# Editing a minibinder against a Pseudomonas SCPU protein

The target was a spore coat protein U (SCPU) domain-containing protein from Pseudomonas.

Target sequence: MNKKLLPFALLFVSVSGMAGQASVTKVDTPNRIVLPGGTGLSVYTIGSRDMQGQTIAKIDSIEWSTTGYPRSIGEAVELCFRTYGAGTRCVPIAPNSYGVSYDFNDESFYPGAGVNIRHTTTAGSARNSQPSGQDTVRFNISY

Starting binder: DDEEERAIEKSIAKFERLIAEEAAASGEMPTPPSPGVRRYPAREIIAELERELRELRRQLRRRRRAAQ

Computed backbone of the complex, before any changes:
Amino acid sequence: MNKKLLPFALLFVSVSGMAGQASVTKVDTPNRIVLPGGTGLSVYTIGSRDMQGQTIAKIDSIEWSTTGYPRSIGEAVELCFRTYGAGTRCVPIAPNSYGVSYDFNDESFYPGAGVNIRHTTTAGSARNSQPSGQDTVRFNISY
Amino acid sequence: DDEEERAIEKSIAKFERLIAEEAAASGEMPTPPSPGVRRYPAREIIAELERELRELRRQLRRRRRAAQ
């Protein structure tokens, strides 16, 4: 006869990890390659609105998706990160593809940081080569 | 008609934007090379982009004259 029904306040506290995580996605259409052997650029600049209320974040990975230039010859693609005082670091990626880069986990995510996708072509490419779509980057960050 | 001129203008804007961002971030500290990662000094990127930018501007001027 001693049954105790304790009222339970169900405390579903959302467990905050020790560090926050977020993803920031940016899309750009690279320029038409007007000149034979020229360059197509997708340019992404981190702004204050991307910071999720933080002043700085760590880059954990960069997911990427690329278009291609179907009429180009010898298309090569690089994912580049610009670092203040250290120049631009680039890794080769593929056209018309997708992947994840971990090459920039030692970089910070802050307003004014810059990433670009650079499409280069060789001599002999026809002029006015149009991209078939867009380039996308997704920054996976922690803070 | 105007589509090619607009495409050249967009290309010029892309090159100008990247040149400006490279110039604003310029500064050189030696860093060790990393496997599979290419490093480009800002001056090298700017010089390559400026060469292509000059040709794009020349083509824009030519197209505008032909359209008069």

All structures and binding outcomes here were computed, and none has been measured.

## Step 1: R38N

With R38N in place, the binder was predicted to bind far worse, and the starting design remained the running best. Binder Arg38, in the loop between the two helices, had formed a backbone hydrogen bond with target Cys90. With asparagine, no reliable bound arrangement emerged. Asparagine has the same backbone groups, so that bond alone did not explain the result.

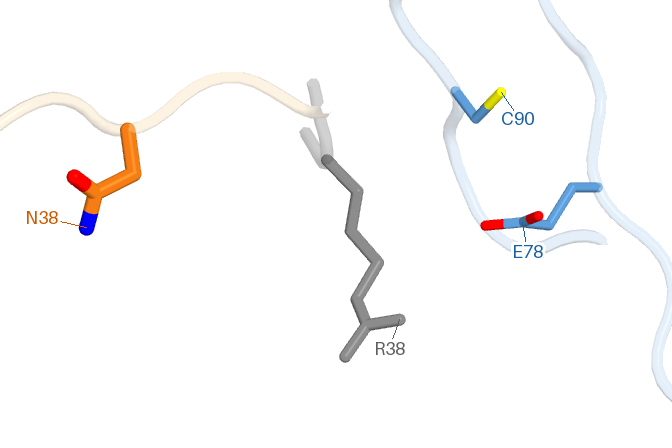
R38N laid onto the earlier pose beside target Glu78 and Cys90, with the old side chain gray, the new one orange and target residues blue. Throughout, dashed lines are the polar contacts of just the one model drawn; some don't hold up in repeat predictions, and the text doesn't count them.

## Step 2: E22I/R38K/E52L

If tested, E22I/R38K/E52L was expected to come out far behind the running best. In the binder's first helix, Glu22 had rested against target Arg82 and hydrogen-bonded to Thr88; isoleucine held neither. Binder Lys38 kept its positive charge but lost target Cys90. In the second helix, Leu52 only grazed target Thr39, to which glutamate had hydrogen-bonded. The binder also shifted, and no single edit could be blamed.

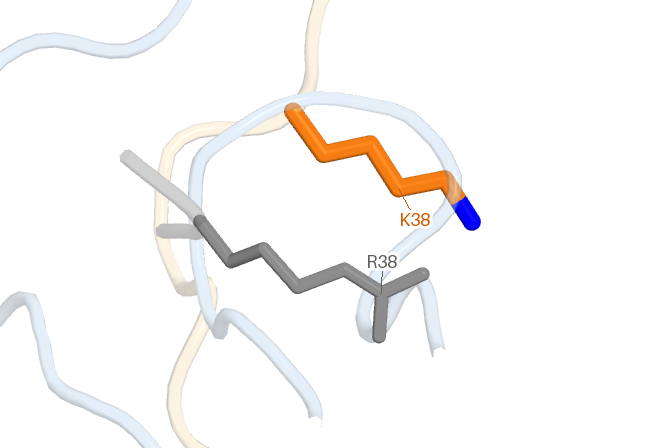
R38K, with the old binder laid onto the new pose and no target residue close enough to draw.

## Step 3: A7E/K14Q/R39W

According to the prediction, A7E/K14Q/R39W left binding about the same, and the edits were not kept. Binder Glu7 brushed target Arg32, where alanine had nestled. Binder Gln14 lost lysine's salt bridge to target Asp28 and its bond to the Leu41 backbone, but still bonded to the Thr29 backbone. Binder Trp39 lay against target Thr88 as well as Arg89, and binder Glu4 gained a salt bridge to target Arg32. Gains may have offset losses.

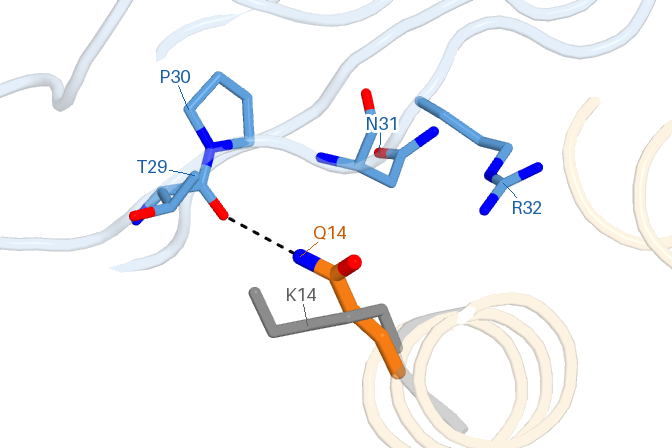
K14Q near target Thr29, Pro30, Asn31 and Arg32, with the old binder laid onto the new pose.

## Step 4: E4Q/I8P/S11T

Given E4Q/I8P/S11T, the modelled complex was far less stable. Binder Gln4 gained hydrogen bonds to the backbone of target Pro30 and Arg32. However, Pro8 gave up isoleucine's hydrophobic contact with target Val34, and Thr11 lost serine's bonds to target Asn31 and the Arg32 backbone. Proline cannot donate a helical hydrogen bond, so it may also have distorted the first helix.

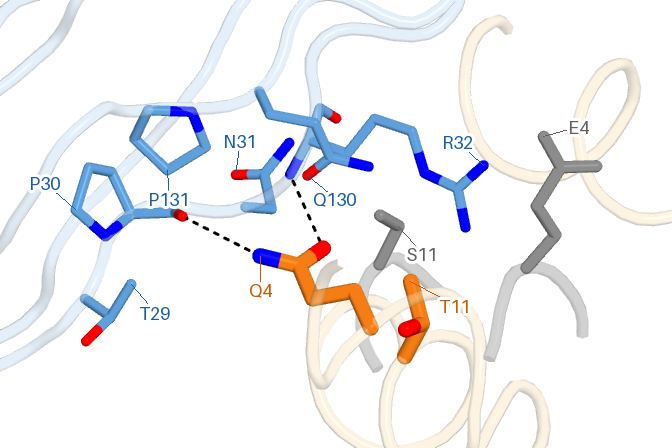
E4Q and S11T near target Thr29 to Arg32, Gln130 and Pro131, with the old binder laid onto the new pose.

## Step 5: K10S/F15I/R17Q

With K10S/F15I/R17Q, the binder was predicted to bind worse. Binder position 10 had no lasting contact before or after. Phe15 had covered target Thr39 and Leu41, whereas the smaller isoleucine met Asn31 instead. Binder Arg17 had lain along target Val43 and hydrogen-bonded to Thr45, and glutamine did neither. Together, the shorter side chains probably covered these target strands less well.

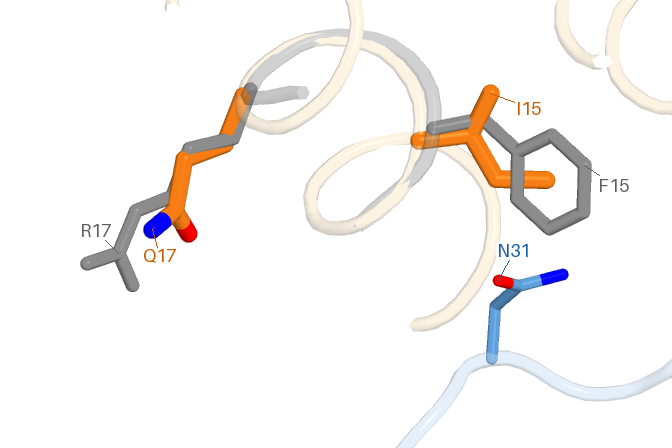
F15I and R17Q with target Asn31, the old binder laid onto the new pose.

## Step 6: R38L

R38L was expected to fall far behind the running best. The binder's backbone link to target Cys90 could no longer be assessed, because the model found no dependable placement. Polar, positive and hydrophobic replacements had now all fared badly here, although lysine came with other edits. Something specific to arginine may have supported the loop, but the contacts did not show what.

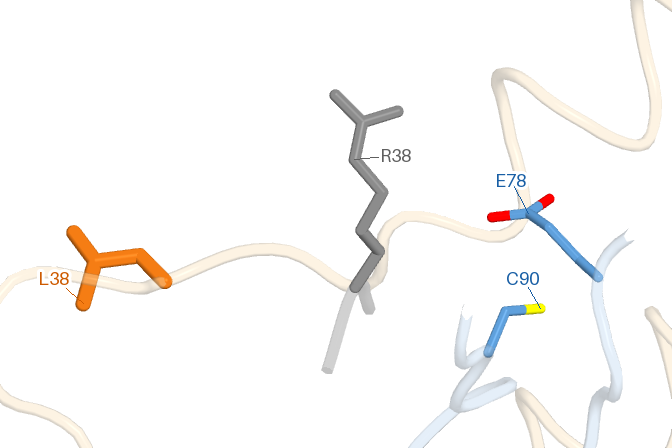
R38L laid onto the earlier pose beside target Glu78 and Cys90.

## Step 7: E4A/A25K/R39L

The prediction was that E4A/A25K/R39L made the binder far worse at holding the target. Binder position 4 remained marginal. Ala25 had sat against target Arg82 and formed a backbone hydrogen bond with Gly85, while lysine made only glancing contacts. Binder Leu39 loosened the contact with target Arg89, and the pose moved. A long, positive side chain may fit poorly beside target Arg82, though A25K was not tested alone.

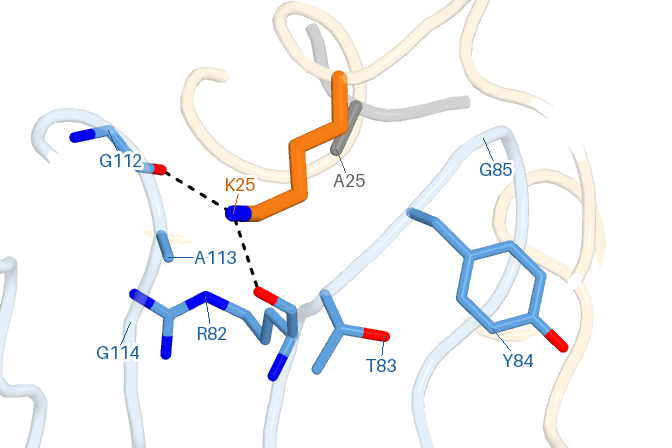
A25K beside target Arg82 to Gly85 and Gly112 to Gly114.

## Step 8: G27Q

Once the binder acquired G27Q, the computed complex became far less stable. Binder Gly27, in the loop, had skimmed target Gly85 and Ala86, and glutamine pressed more closely against Gly85. Farther away, binder Ala7 and Ser11 lost contacts with target Asn31 and Arg32. Glycine allows backbone angles that other residues resist, so the loop may have needed that freedom.

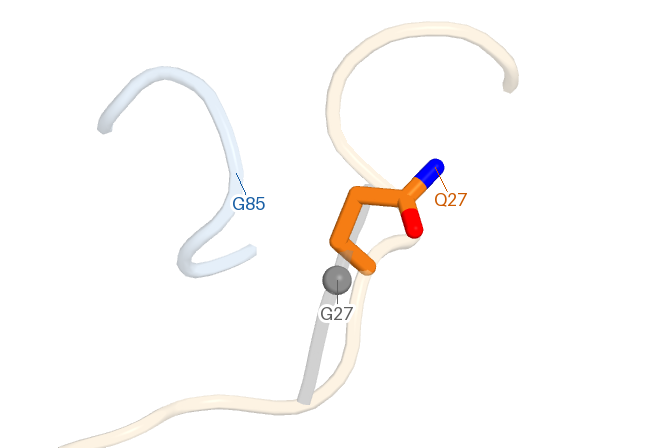
G27Q beside target Gly85.

## Step 9: S34D

With S34D, the binder was predicted to bind far worse. Binder Ser34, also in the loop, had no persistent target contact. Aspartate came just within reach of target Arg89 but formed no salt bridge, and binder Ala7 and Ser11 again lost contacts with target Asn31 and Arg32. The local contacts did not explain so large a drop.

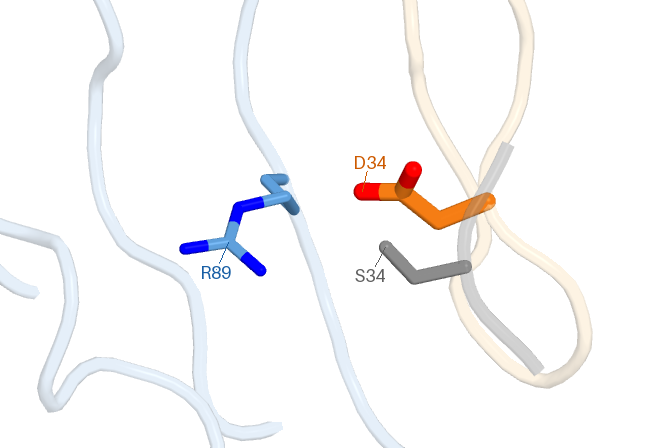
S34D beside target Arg89.

## Step 10: E52L

Tested alone, E52L was expected to finish far behind the running best. Binder Glu52 had fitted against target Gly38 and Thr39, hydrogen-bonding to both the backbone and side chain of Thr39. Leucine still touched Thr39, but its hydrocarbon side chain could make neither bond. This isolated edit suggested that the site needed a hydrogen-bond acceptor.

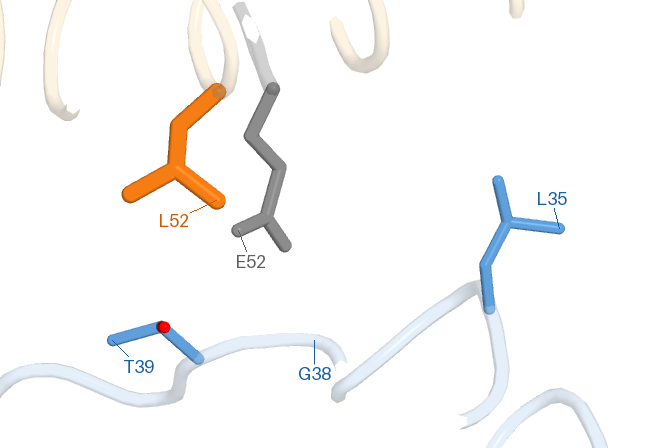
E52L beside target Leu35, Gly38 and Thr39.

## Step 11: Y40Q

According to the prediction, Y40Q made the binder better at holding the target, and this variant became the running best. Binder Tyr40, in the loop, had hydrogen-bonded to target Glu78 and leaned on Cys90. Glutamine gave up both but preserved the backbone bond to target Thr88. Next door, binder Arg39 gained a salt bridge with target Glu107. Removing the rigid ring may have let the loop settle more favorably, despite some lost contacts elsewhere.

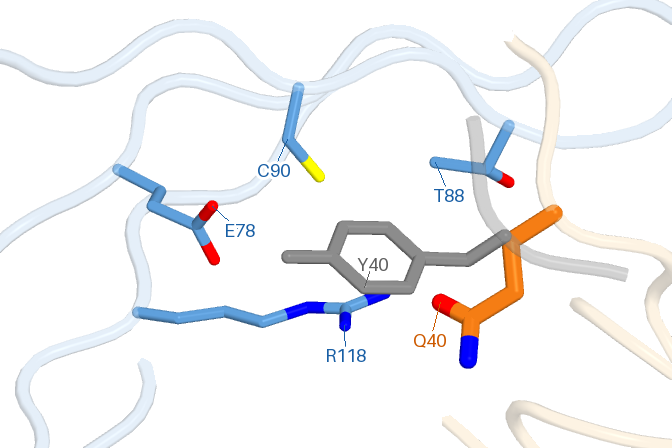
Y40Q among target Glu78, Thr88, Cys90 and Arg118.

## Step 12: A7M/A24Q/E55P

Adding A7M/A24Q/E55P gave a complex predicted to be far less stable than the new running best. Binder Ala7 had touched target Arg32, Ala24 had grazed target Tyr84, and Glu55 had rested on target Leu35. The variant could not be placed with confidence. Proline within the second helix was a plausible cause, but the larger side chains in the first helix could also have contributed.

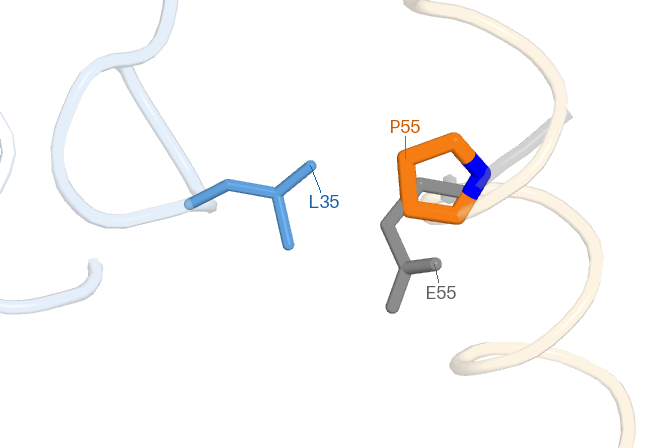
E55P laid onto the earlier pose beside target Leu35.

## Step 13: S11W

With S11W, the binder was predicted to bind far worse. Tryptophan lay against target Asn31 and Arg32 but made none of serine's hydrogen bonds to them. Binder Glu3 lost its salt bridge to target Arg32, while Glu4 switched from target Arg127 to Arg32. Taken with the threonine variant, this suggested a close fit suited to a very small polar residue.

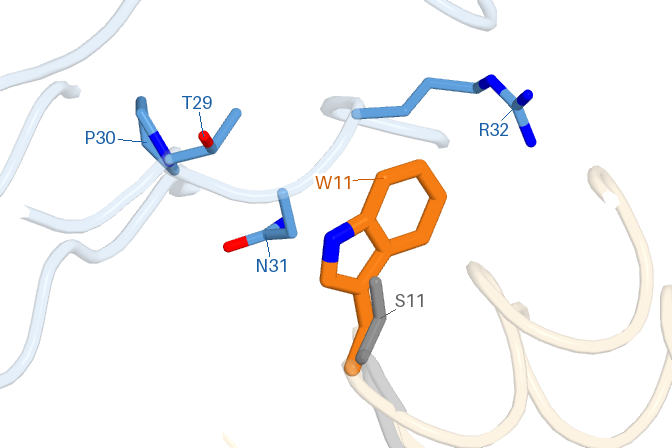
S11W near target Thr29, Pro30, Asn31 and Arg32, with the old binder laid onto the new pose.

## Step 14: S26A/Q40R/A42N

S26A/Q40R/A42N was expected to come out ahead of the running best, and all three edits were carried forward. Binder position 26 stayed clear of the target, and Asn42 newly brushed target Gly87 and Thr88. Binder Arg40 retained the backbone bond to target Thr88, although it brought a like charge near Arg118. Elsewhere, binder Glu48 regained its salt bridge to target Arg118, and Glu21 its close fit against target Thr45. The benefit may have been indirect and could not be assigned to one edit.

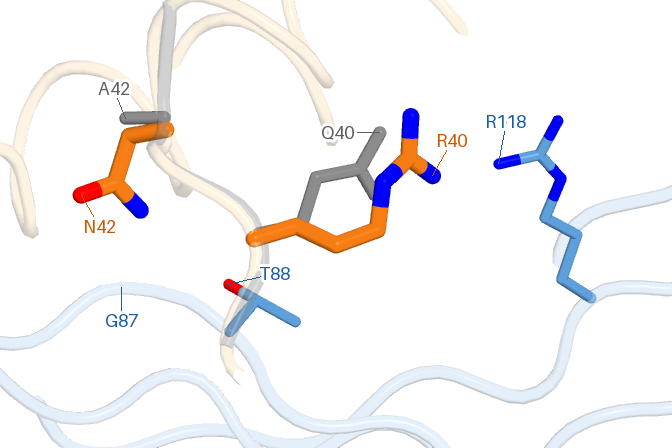
Q40R and A42N near target Gly87, Thr88 and Arg118.

## Step 15: R17K/N42R/E52K

In the prediction, R17K/N42R/E52K made the binder far worse at holding the target. Binder Lys17 lost arginine's contacts with target Val43 and Thr45, despite sharing its charge, and Arg42 found no stable partner. Binder Lys52 left target Gly38 and Thr39 for Gln130 and Ser132. Like leucine, lysine cannot accept side-chain hydrogen bonds, which may account for part of the drop.

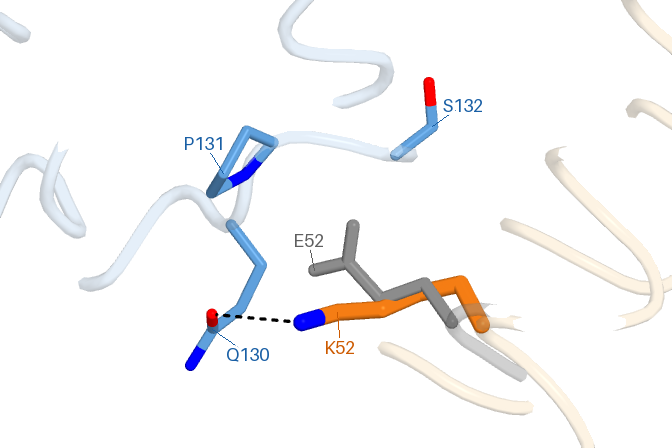
E52K near target Gln130, Pro131 and Ser132, with the old binder laid onto the new pose.

## Step 16: E3R/R39Q/E52L

With E3R/R39Q/E52L, the modelled complex was far less stable. Reversing the charge at binder position 3 removed the salt bridge to target Arg32. Binder Gln39 lost arginine's contacts with target Thr83, Ala86 and Glu107, and only skimmed Tyr84. Binder Leu52 touched target Thr39 and Leu41 without hydrogen bonds, and the binder adopted a different pose. Since E52L had fared badly alone, the cost of the other edits remained uncertain.

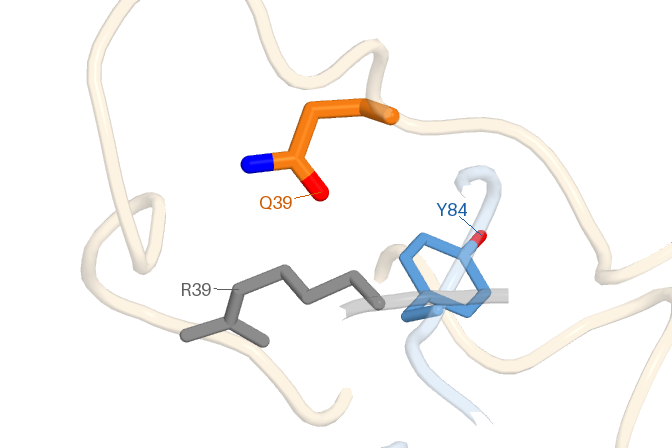
R39Q near target Tyr84, with the old binder laid onto the new pose.

## The resulting design

The best design overall came from step 14 and differed from the start by S26A/Y40R/A42N. It was predicted to bind far better than the starting design, with a confidently modelled interface.

Final binder: DDEEERAIEKSIAKFERLIAEEAAAAGEMPTPPSPGVRRRPNREIIAELERELRELRRQLRRRRRAAQ

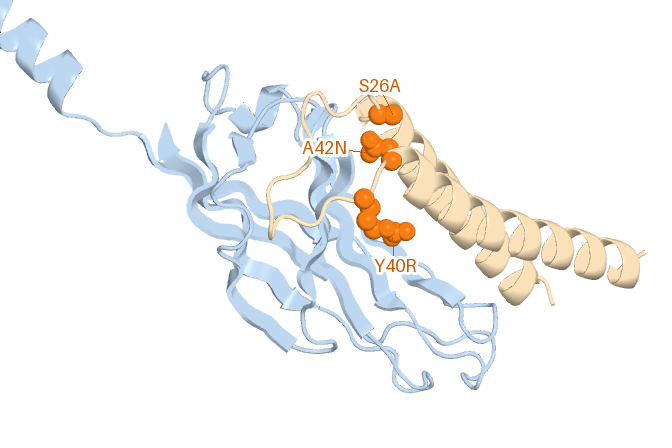
The whole final complex, with the target pale blue, the binder pale orange and side chains that differ from the start as orange spheres.

## What this target wants from a binder

Along the binder's first helix, the predictions favored a small polar Ser11 at target Asn31 and Arg32. The best model also placed hydrophobic Ile8 on target Val34, and Phe15 and Leu18 on target Leu41. Binder Arg17 reached target Val43 and Thr45, while Glu3, Glu4, Lys14 and Glu21 paired with target Arg32, Arg127, Asp28 and Arg82, respectively. These roles rested on modelled contacts and, at most, combined edits.

In the second helix, the clearest preference was for Glu52, hydrogen-bonded to target Thr39. Binder Glu48 paired with target Arg118, and Leu56 covered target Val34 and Leu35.

In the binder's loop, the predictions favored keeping Gly27, Ser34 and Arg38, although none held a firm contact in the final model. Position 40 kept its backbone bond to target Thr88 and did better with glutamine, or arginine alongside S26A/A42N, than with tyrosine. Binder Arg39 supplied a salt bridge to target Glu107.

The predictions weighed against bulk at binder position 11, leucine or lysine at 52 and, less certainly, proline within either helix.